# Nanobody recognition of a winged helix-turn-helix regulator

The target was a winged helix-turn-helix transcriptional regulator from Actinomycetes.

Target sequence: MTDLTPEPAAVPDLDLPTEAQVVVAVTTLALLADPTRLRVLWLLARGDREVSALSALTGASASATSQHLAKLRLAGLVSMRKDGRSHVYSARGAHVRALVDEALYYADHRVSGEPDHQ

Starting nanobody, numbered sequentially along the chain: QVQLQESGGGLVQAGGSLRLSCAASGSNIENFFVGWYRQAPGKQRELVAVIRGSFTAYADSVKGRFTISRDNAKNTVYLQMDSLRPEDTAVYYCNAETTSVNGEDYWGQGTQVTVSS

Folding the sequences together gives this model.
Amino acid sequence: MTDLTPEPAAVPDLDLPTEAQVVVAVTTLALLADPTRLRVLWLLARGDREVSALSALTGASASATSQHLAKLRLAGLVSMRKDGRSHVYSARGAHVRALVDEALYYADHRVSGEPDHQ
Amino acid sequence: QVQLQESGGGLVQAGGSLRLSCAASGSNIENFFVGWYRQAPGKQRELVAVIRGSFTAYADSVKGRFTISRDNAKNTVYLQMDSLRPEDTAVYYCNAETTSVNGEDYWGQGTQVTVSS
């Protein structure tokens, strides 16, 4: 049975994301599904940092932190620049920062209870 | 539990090609992040290519020369390496990472690639 509505007073026209958009979005979310990688990206949303600082702040080893950063960098979520002998990492753009912020703001509301009371 | 077995390494002249294979058993790896790392003597391990589903990405040092791919029927990830250079000489490791909160990292034993001039 076909569900045809009479001519739309409300717009039934939905612009679905393209397959390319879906692949990038799903890959990005899968990268965020790792707790250490999520923390790394959250920290970079608040300021540029070196591997040693990220390692200290997250408790992950320098090797694990470097591996997380490599994946984030190849996927286009962070960038890296050399500052003398140091490699300094940054979150790549406002959309990446916003995505991480919203994920953790949402999580905070769920963990701390209702937003309308302390 | 995932087990990874690399193969396809060897000695090749500069400008030549090799194809590395990473055969996985224990779980279907289509939606894992599967990467190829390499480590030359005295250097840090470097991620050169990664694949998950239809997503692929490459380090700048290998873009245009290396191609990562997957055969789901064989549960195997490949690294096609063309236009090889002496600086590509390294042990190449396959790595597979699950995409869950309790995700684990799996590593193969490595396969030697030697590019002679």

Every structure and binding outcome described here came from computation, and none was measured.

## Variant 1

Val50→Ala in CDR2, together with Tyr58→Thr, improved predicted binding. Val50 had rested against the target's Leu74, which the smaller alanine only grazed; position 58 brushed that leucine before and after. Elsewhere, the binder's Phe33 traded target Ala30 for Lys71, Arg52 reached Thr27, and Asp105 formed a salt bridge with Lys71. Trimming the side chains may have let the nanobody settle differently. This became the working design, with both substitutions kept.

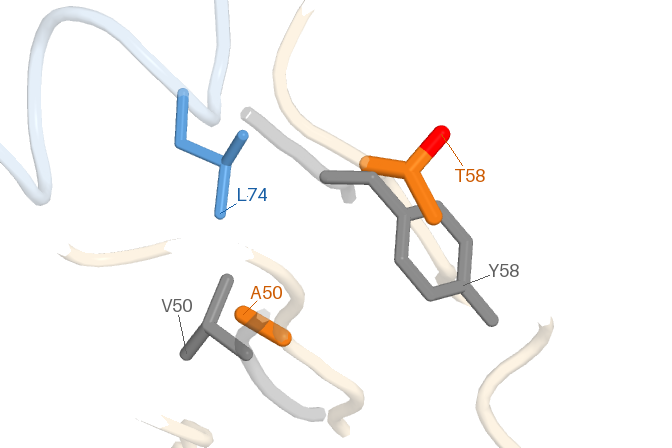
Val50→Ala and Tyr58→Thr near Leu74, with old side chains in gray, new ones in orange and target residues in blue. In every panel, a dashed line is a polar contact in that particular model; the discussion ignores those that don't recur across predictions.

## Variant 2

With Arg52→Leu and Phe55→Tyr, both in CDR2, predicted affinity decreased sharply. Arginine had lain against the target's Thr27 and Ala30, but the shorter leucine reached only Thr27. The ring at position 55 kept Thr27 while moving from Ala75 to Val23. The binder's framework Trp107 gained contact with target Gln67, evidently too little to compensate, and the working design stood.

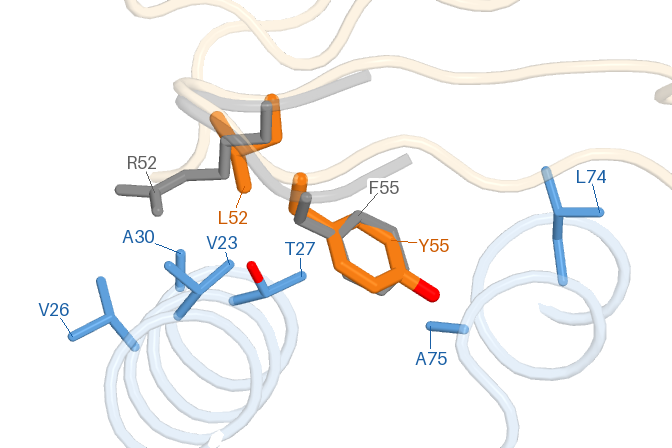
Arg52→Leu and Phe55→Tyr with target Val23, Thr27, Ala30 and Ala75.

## Variant 3

Phe33→Leu in CDR1, paired with Phe55→Tyr, was predicted to diminish binding. The phenyl ring at 33 had spanned the target's Thr27, Leu31 and Lys71, whereas leucine retained only Lys71, suggesting that a smaller hydrophobic group could not cover this surface. Tyr55 again exchanged Ala75 for Val23, and the binder's Trp107 again met Gln67. Neither substitution was kept.

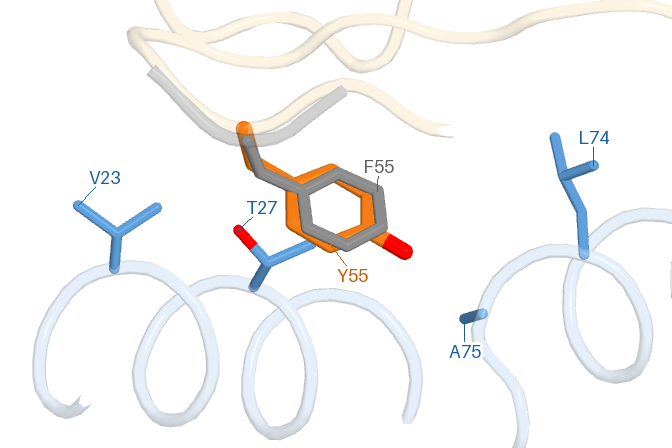
Phe55→Tyr beside target Val23, Thr27, Leu74 and Ala75.

## Variant 4

Combining Phe55→Leu with Ala57→Gly in CDR2 greatly reduced predicted binding. In the working design, Phe55 covered target Thr27 and Ala75, and Ala57 touched Leu74. The variant could not be placed reliably, so its contacts were unknown. Both changes removed nonpolar surface, and glycine may also have loosened the backbone.

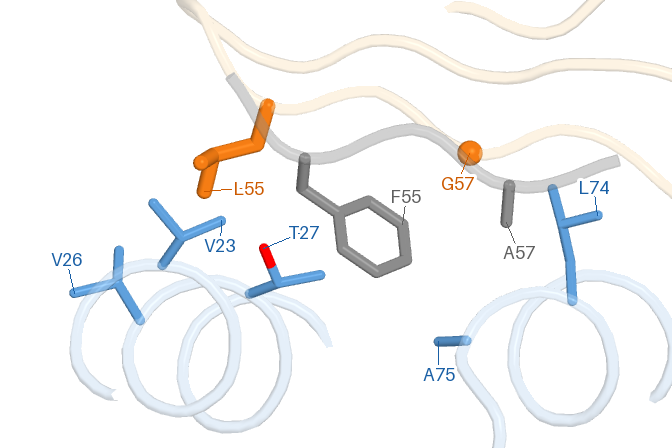
Phe55→Leu and Ala57→Gly near target Thr27, Leu74 and Ala75.

## Variant 5

Ala50→Val and Phe55→Glu caused a steep decrease in predicted affinity. No dependable binding orientation emerged. Valine at 50 had been accommodated beside target Leu74 in the starting nanobody, so suspicion fell mainly on glutamate, which put a charge where a phenyl ring had met the uncharged Thr27 and Ala75.

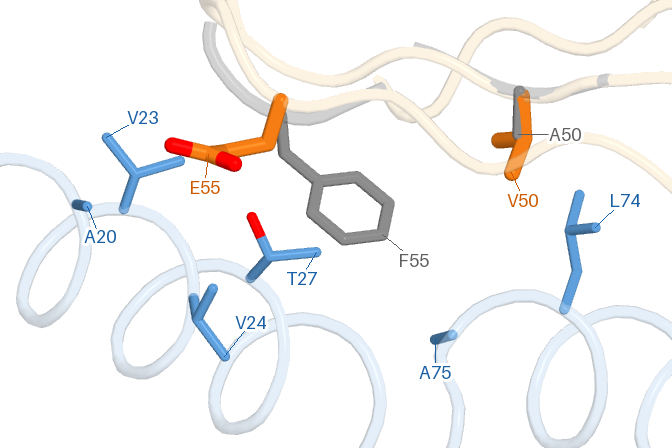
Ala50→Val and Phe55→Glu laid onto the earlier design's pose, near target Val23, Thr27, Leu74 and Ala75.

## Variant 6

For Phe55→Leu with Ala57→Val, predicted binding was severely reduced, and the position of the nanobody was uncertain. Enlarging the side chain that faced target Leu74 thus fared as poorly as removing it had in variant 4. Both variants carried Leu55, however, so losing the ring over Thr27 and Ala75 could have accounted for both results.

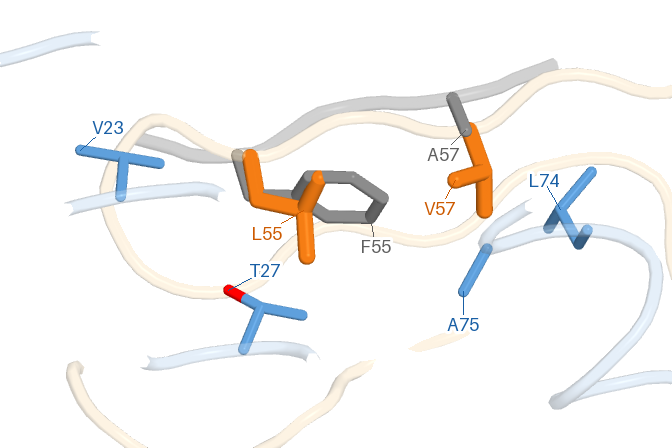
Phe55→Leu and Ala57→Val laid onto the earlier design's pose, beside target Thr27, Leu74 and Ala75.

## Variant 7

The CDR2 pair Ala50→Lys and Ser54→Val was predicted to diminish binding greatly. Ala50 had skimmed the target's Leu74, and Ser54 had rested on Val23. Valine might seem a good partner for another valine, but no credible complex was obtained to show it. A long, charged lysine beside Leu74 was a plausible liability.

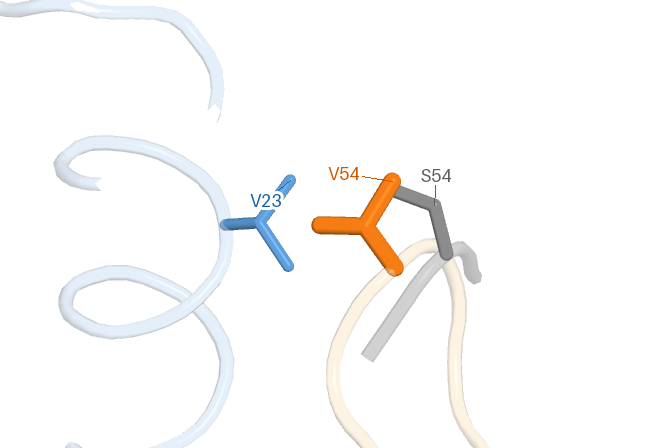
Ser54→Val laid onto the earlier design's pose, next to target Val23.

## Variant 8

When Phe33→Asp accompanied Arg52→Tyr, predicted affinity decreased heavily. The original side chains had together covered the target's Thr27, Ala30, Leu31 and Lys71, and the variant had no well-defined placement. Aspartate could in principle pair with a lysine, but it lacked the ring's broad nonpolar face and would be costly to bury beside Leu31.

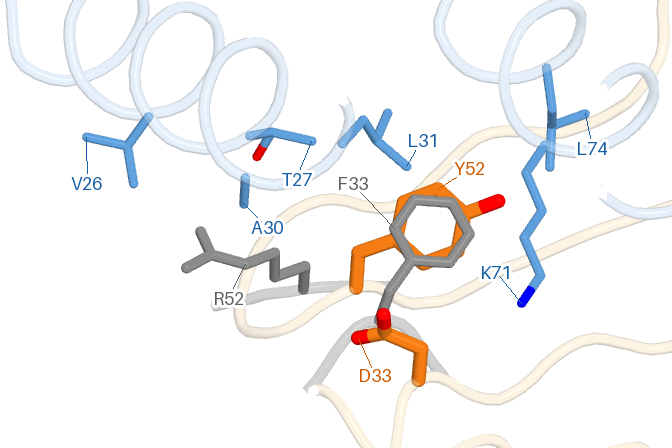
Phe33→Asp and Arg52→Tyr among target Thr27, Ala30, Leu31 and Lys71.

## Variant 9

Phe55→Lys, with Asn102→Ser in CDR3, left predicted binding much reduced. No trustworthy arrangement of the chains was found. Asn102 had made no lasting contact with the target, so the lysine was the likelier cause. Taken with variant 5, this suggested that the surface around target Thr27 and Ala75 suited neither sign of charge.

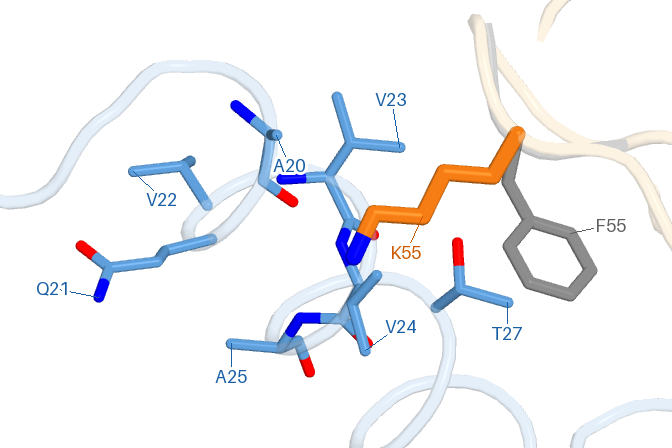
Phe55→Lys laid onto the earlier design's pose, near target Val23, Val24 and Thr27.

## Variant 10

Predicted affinity for the variant bearing Phe33→Tyr and Ala57→Pro decreased steeply. Yet Tyr33 still lay against target Thr27, Leu31 and Lys71, and Pro57 still met Leu74, so the contacts did not explain the loss. A poorly accommodated hydroxyl or a backbone strained by proline might have been responsible.

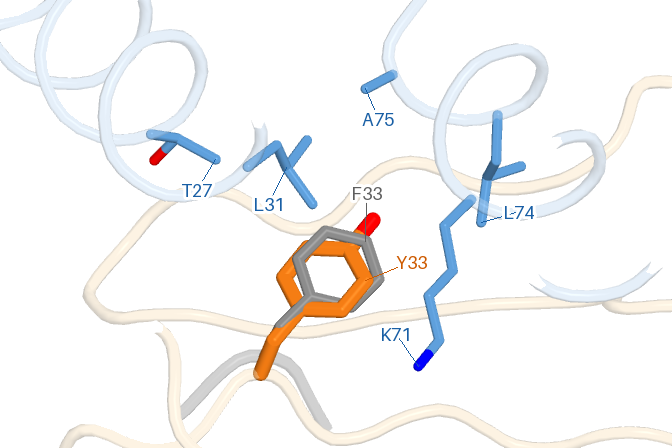
Phe33→Tyr beside target Thr27, Leu31 and Lys71.

## Variant 11

Ala57→Leu and Asn102→Pro together were predicted to diminish binding severely, and the complex could not be modelled with confidence. Alanine already reached the target's Leu74, so leucine may have crowded it. Although Asn102 had no regular partner on the target, proline there could also have reshaped CDR3.

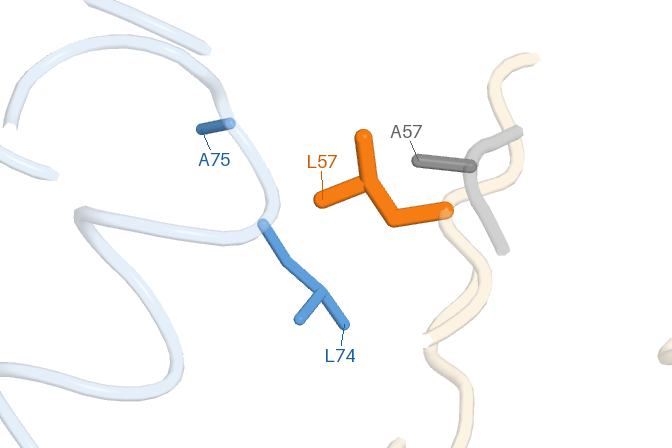
Ala57→Leu near target Leu74 and Ala75.

## Variant 12

Ala50→Leu, with Glu97→Thr in CDR3, reduced predicted binding. Glu97 had formed salt bridges with the target's Arg37 and Lys71, despite lying near the like-charged Asp34; neutral threonine merely brushed Lys71. Leu50 leaned on Lys71, where alanine had grazed Leu74.

The contacts gained in variant 1 by the binder's Phe33, Arg52 and Asp105 disappeared, and Phe33 returned to target Ala30. Binder Tyr37 hydrogen-bonded to Lys71 and Trp107 met Gln67, but these apparently could not replace the lost charge pairing. The working design remained variant 1.

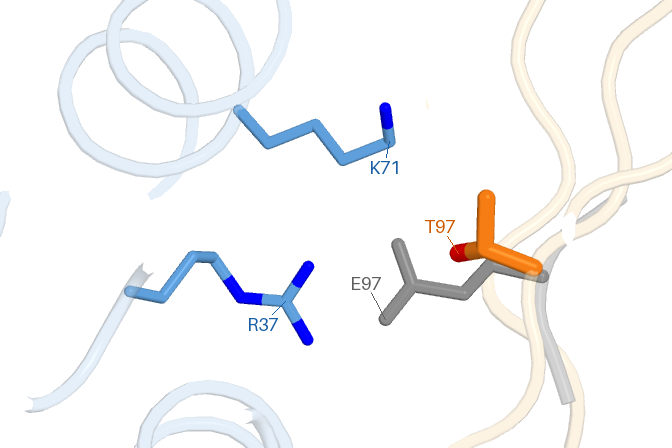
Glu97→Thr facing target Arg37 and Lys71.

## Variant 13

Glu97→Asp and Ser100→Asp, both in CDR3, improved predicted binding. The shorter Asp97 preserved the salt bridges to target Arg37 and Lys71 and now also nestled against Lys71, while remaining close to Asp34. Ser100 had skimmed Ala33; Asp100 lightly touched Asp34 and Pro35 as well, without forming a salt bridge. A snugger fit at 97 was a reasonable explanation, though neither change was tested alone. Both were carried into the new working design.

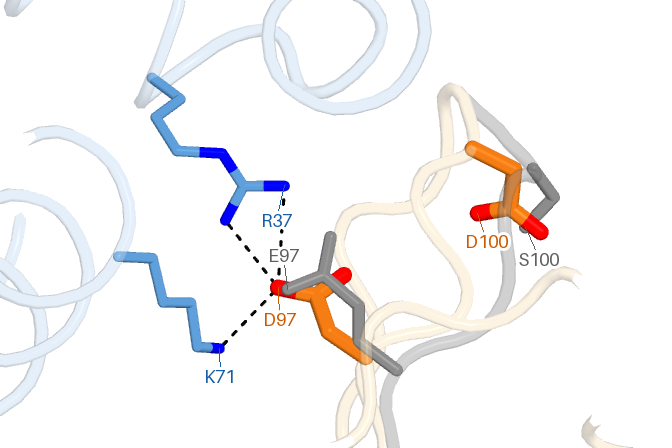
Glu97→Asp and Ser100→Asp, shown with target Arg37 and Lys71.

## Variant 14

Against the updated working design, Phe33→Tyr with Arg52→Thr greatly decreased predicted affinity. The variant lacked a reliable binding orientation. Tyr33 had preserved the contacts with target Thr27, Leu31 and Lys71 in variant 10, albeit with a similarly poor result. Here threonine may have added a further problem, being too short to span Thr27 and Ala30 as arginine had.

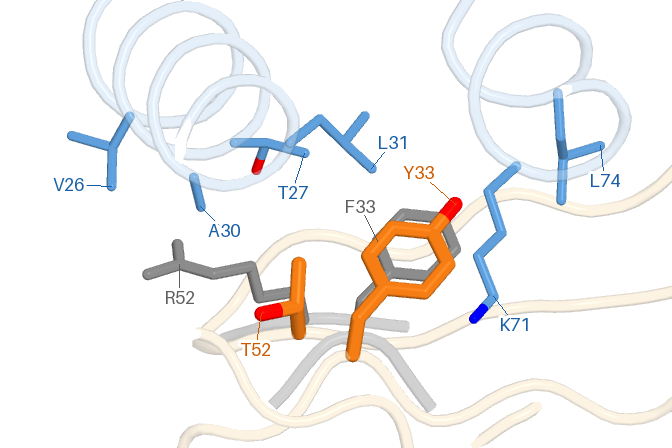
Phe33→Tyr and Arg52→Thr near target Thr27, Ala30, Leu31 and Lys71.

## Variant 15

The CDR3 substitutions Asp97→Tyr and Val101→Arg were predicted to diminish binding drastically. No convincing complex resulted. Tyrosine removed the carboxylate that had paired with the target's Arg37 and Lys71. Val101 had only grazed Ala33 and Pro35, and arginine there may have brought unwelcome positive charge toward this basic region.

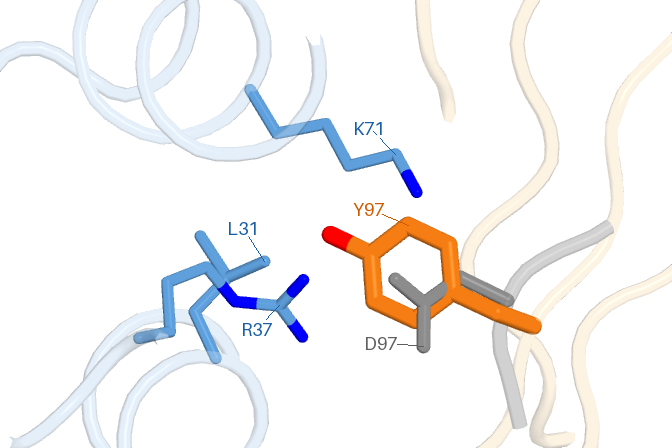
Asp97→Tyr laid onto the earlier design's pose, with target Leu31, Arg37 and Lys71.

## Variant 16

With Thr99→Pro and Asp105→Gly in CDR3, predicted binding was strongly reduced. Position 99 shifted from target Ala30 to Ala33, and glycine gave up the salt bridge to Lys71. The binder's Asn95 also lost its hydrogen bond to that lysine, while Phe33 and Arg52 both left Thr27. Altered backbone flexibility in CDR3 may have disturbed the seating of the other loops.

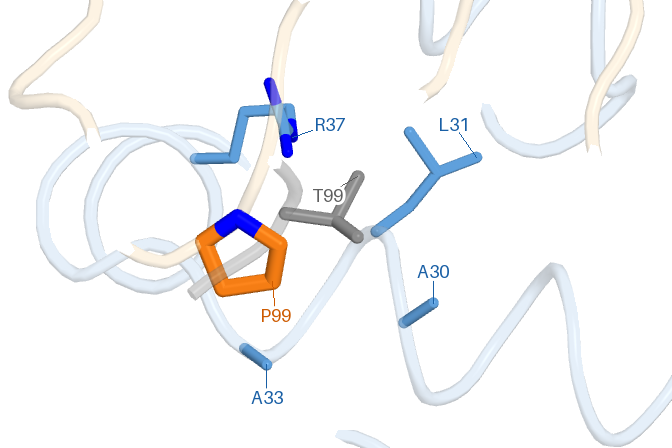
Thr99→Pro beside target Ala30, Leu31, Ala33 and Arg37.

## Variant 17

Arg52→Ile plus Ala57→Tyr brought a large decrease in predicted affinity, with no secure placement on the target. Branched isoleucine lacked the reach of the arginine that had lain along target Thr27 and Ala30. Tyrosine, meanwhile, probably needed more room than was available beside Leu74.

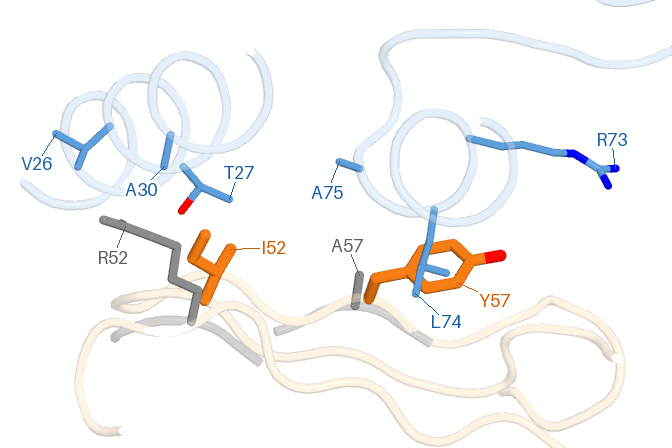
Arg52→Ile and Ala57→Tyr laid onto the earlier design's pose, near target Thr27, Ala30 and Leu74.

## Variant 18

After Asp97→Trp and Asp100→Tyr, predicted binding was greatly reduced. The arrangement of the complex was again uncertain. Aromatic rings can associate with cationic groups, but as in variant 15, a ring at 97 appeared a poor substitute for an acid between target Arg37 and Lys71. Tyr100 also added bulk where aspartate had lightly touched Ala33, Asp34 and Pro35.

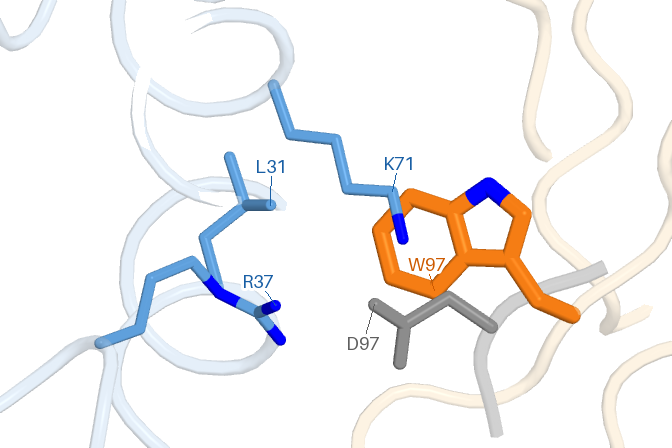
Asp97→Trp with target Leu31, Arg37 and Lys71.

## Variant 19

Phe55→Tyr, combined with Asn95→Ser in CDR3, was predicted to diminish binding. Phe55 had by now bridged target Val23, Thr27 and Ala75; tyrosine kept Val23 and Thr27 but swapped Ala75 for Val24. The shorter Ser95 lost the hydrogen bond to Lys71. The binder's Asp97 no longer lay close to target Asp34, but any relief from repulsion was evidently outweighed, and the working design was retained.

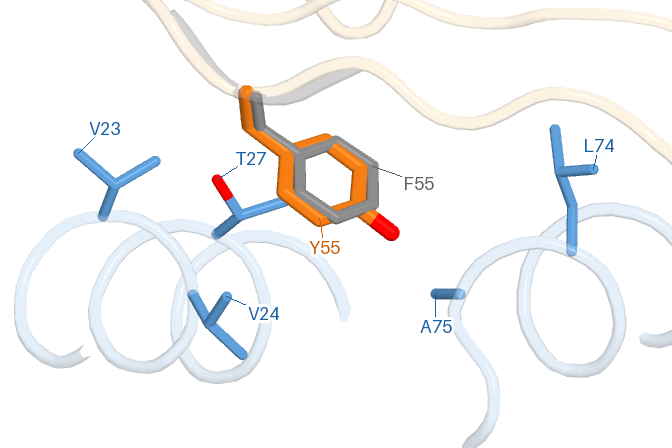
Phe55→Tyr among target Val23, Val24, Thr27 and Ala75.

## The final design

Variant 13 was the best overall, carrying Val50→Ala, Tyr58→Thr, Glu97→Asp and Ser100→Asp. Its predicted binding was greatly improved over that of the starting nanobody, and its interface was modelled with confidence.

Final sequence: QVQLQESGGGLVQAGGSLRLSCAASGSNIENFFVGWYRQAPGKQRELVAAIRGSFTATADSVKGRFTISRDNAKNTVYLQMDSLRPEDTAVYYCNADTTDVNGEDYWGQGTQVTVSS

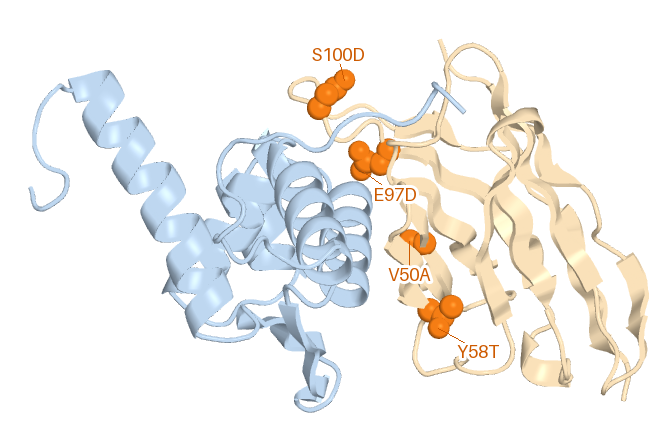
The final complex, with the target in pale blue, the binder in pale orange and side chains that differ from the start as orange spheres.

## What the target wants from a binder

The predictions favored close nonpolar contact with the target's helices. In the binder, this meant phenylalanine at 33, over Thr27, Leu31 and Lys71, and at 55, over Val23, Thr27 and Ala75. They also favored the long Arg52 along Thr27 and Ala30, and small alanines at 50 and 57 beside Leu74. Framework Leu47 lay against target Ala70, Lys71 and Leu74, Trp107 against Gln67, and CDR3 Thr99 against Ala30.

Around the target's Arg37 and Lys71, the predictions favored acidic and hydrogen-bonding partners. The binder's Asp97 paired with both residues, while Asp105 and Asn95 further engaged Lys71.

Changes to avoid, on these predictions, included charged or aliphatic replacements for either phenylalanine, shorter side chains at 52, bulk at 50 or 57, and loss of the acid at 97 or 105. Even tyrosine was disfavored at 33 and 55, and at 55 it consistently gave up target Ala75. Because substitutions always came in pairs, each preference was an inference, firmest where several variants agreed.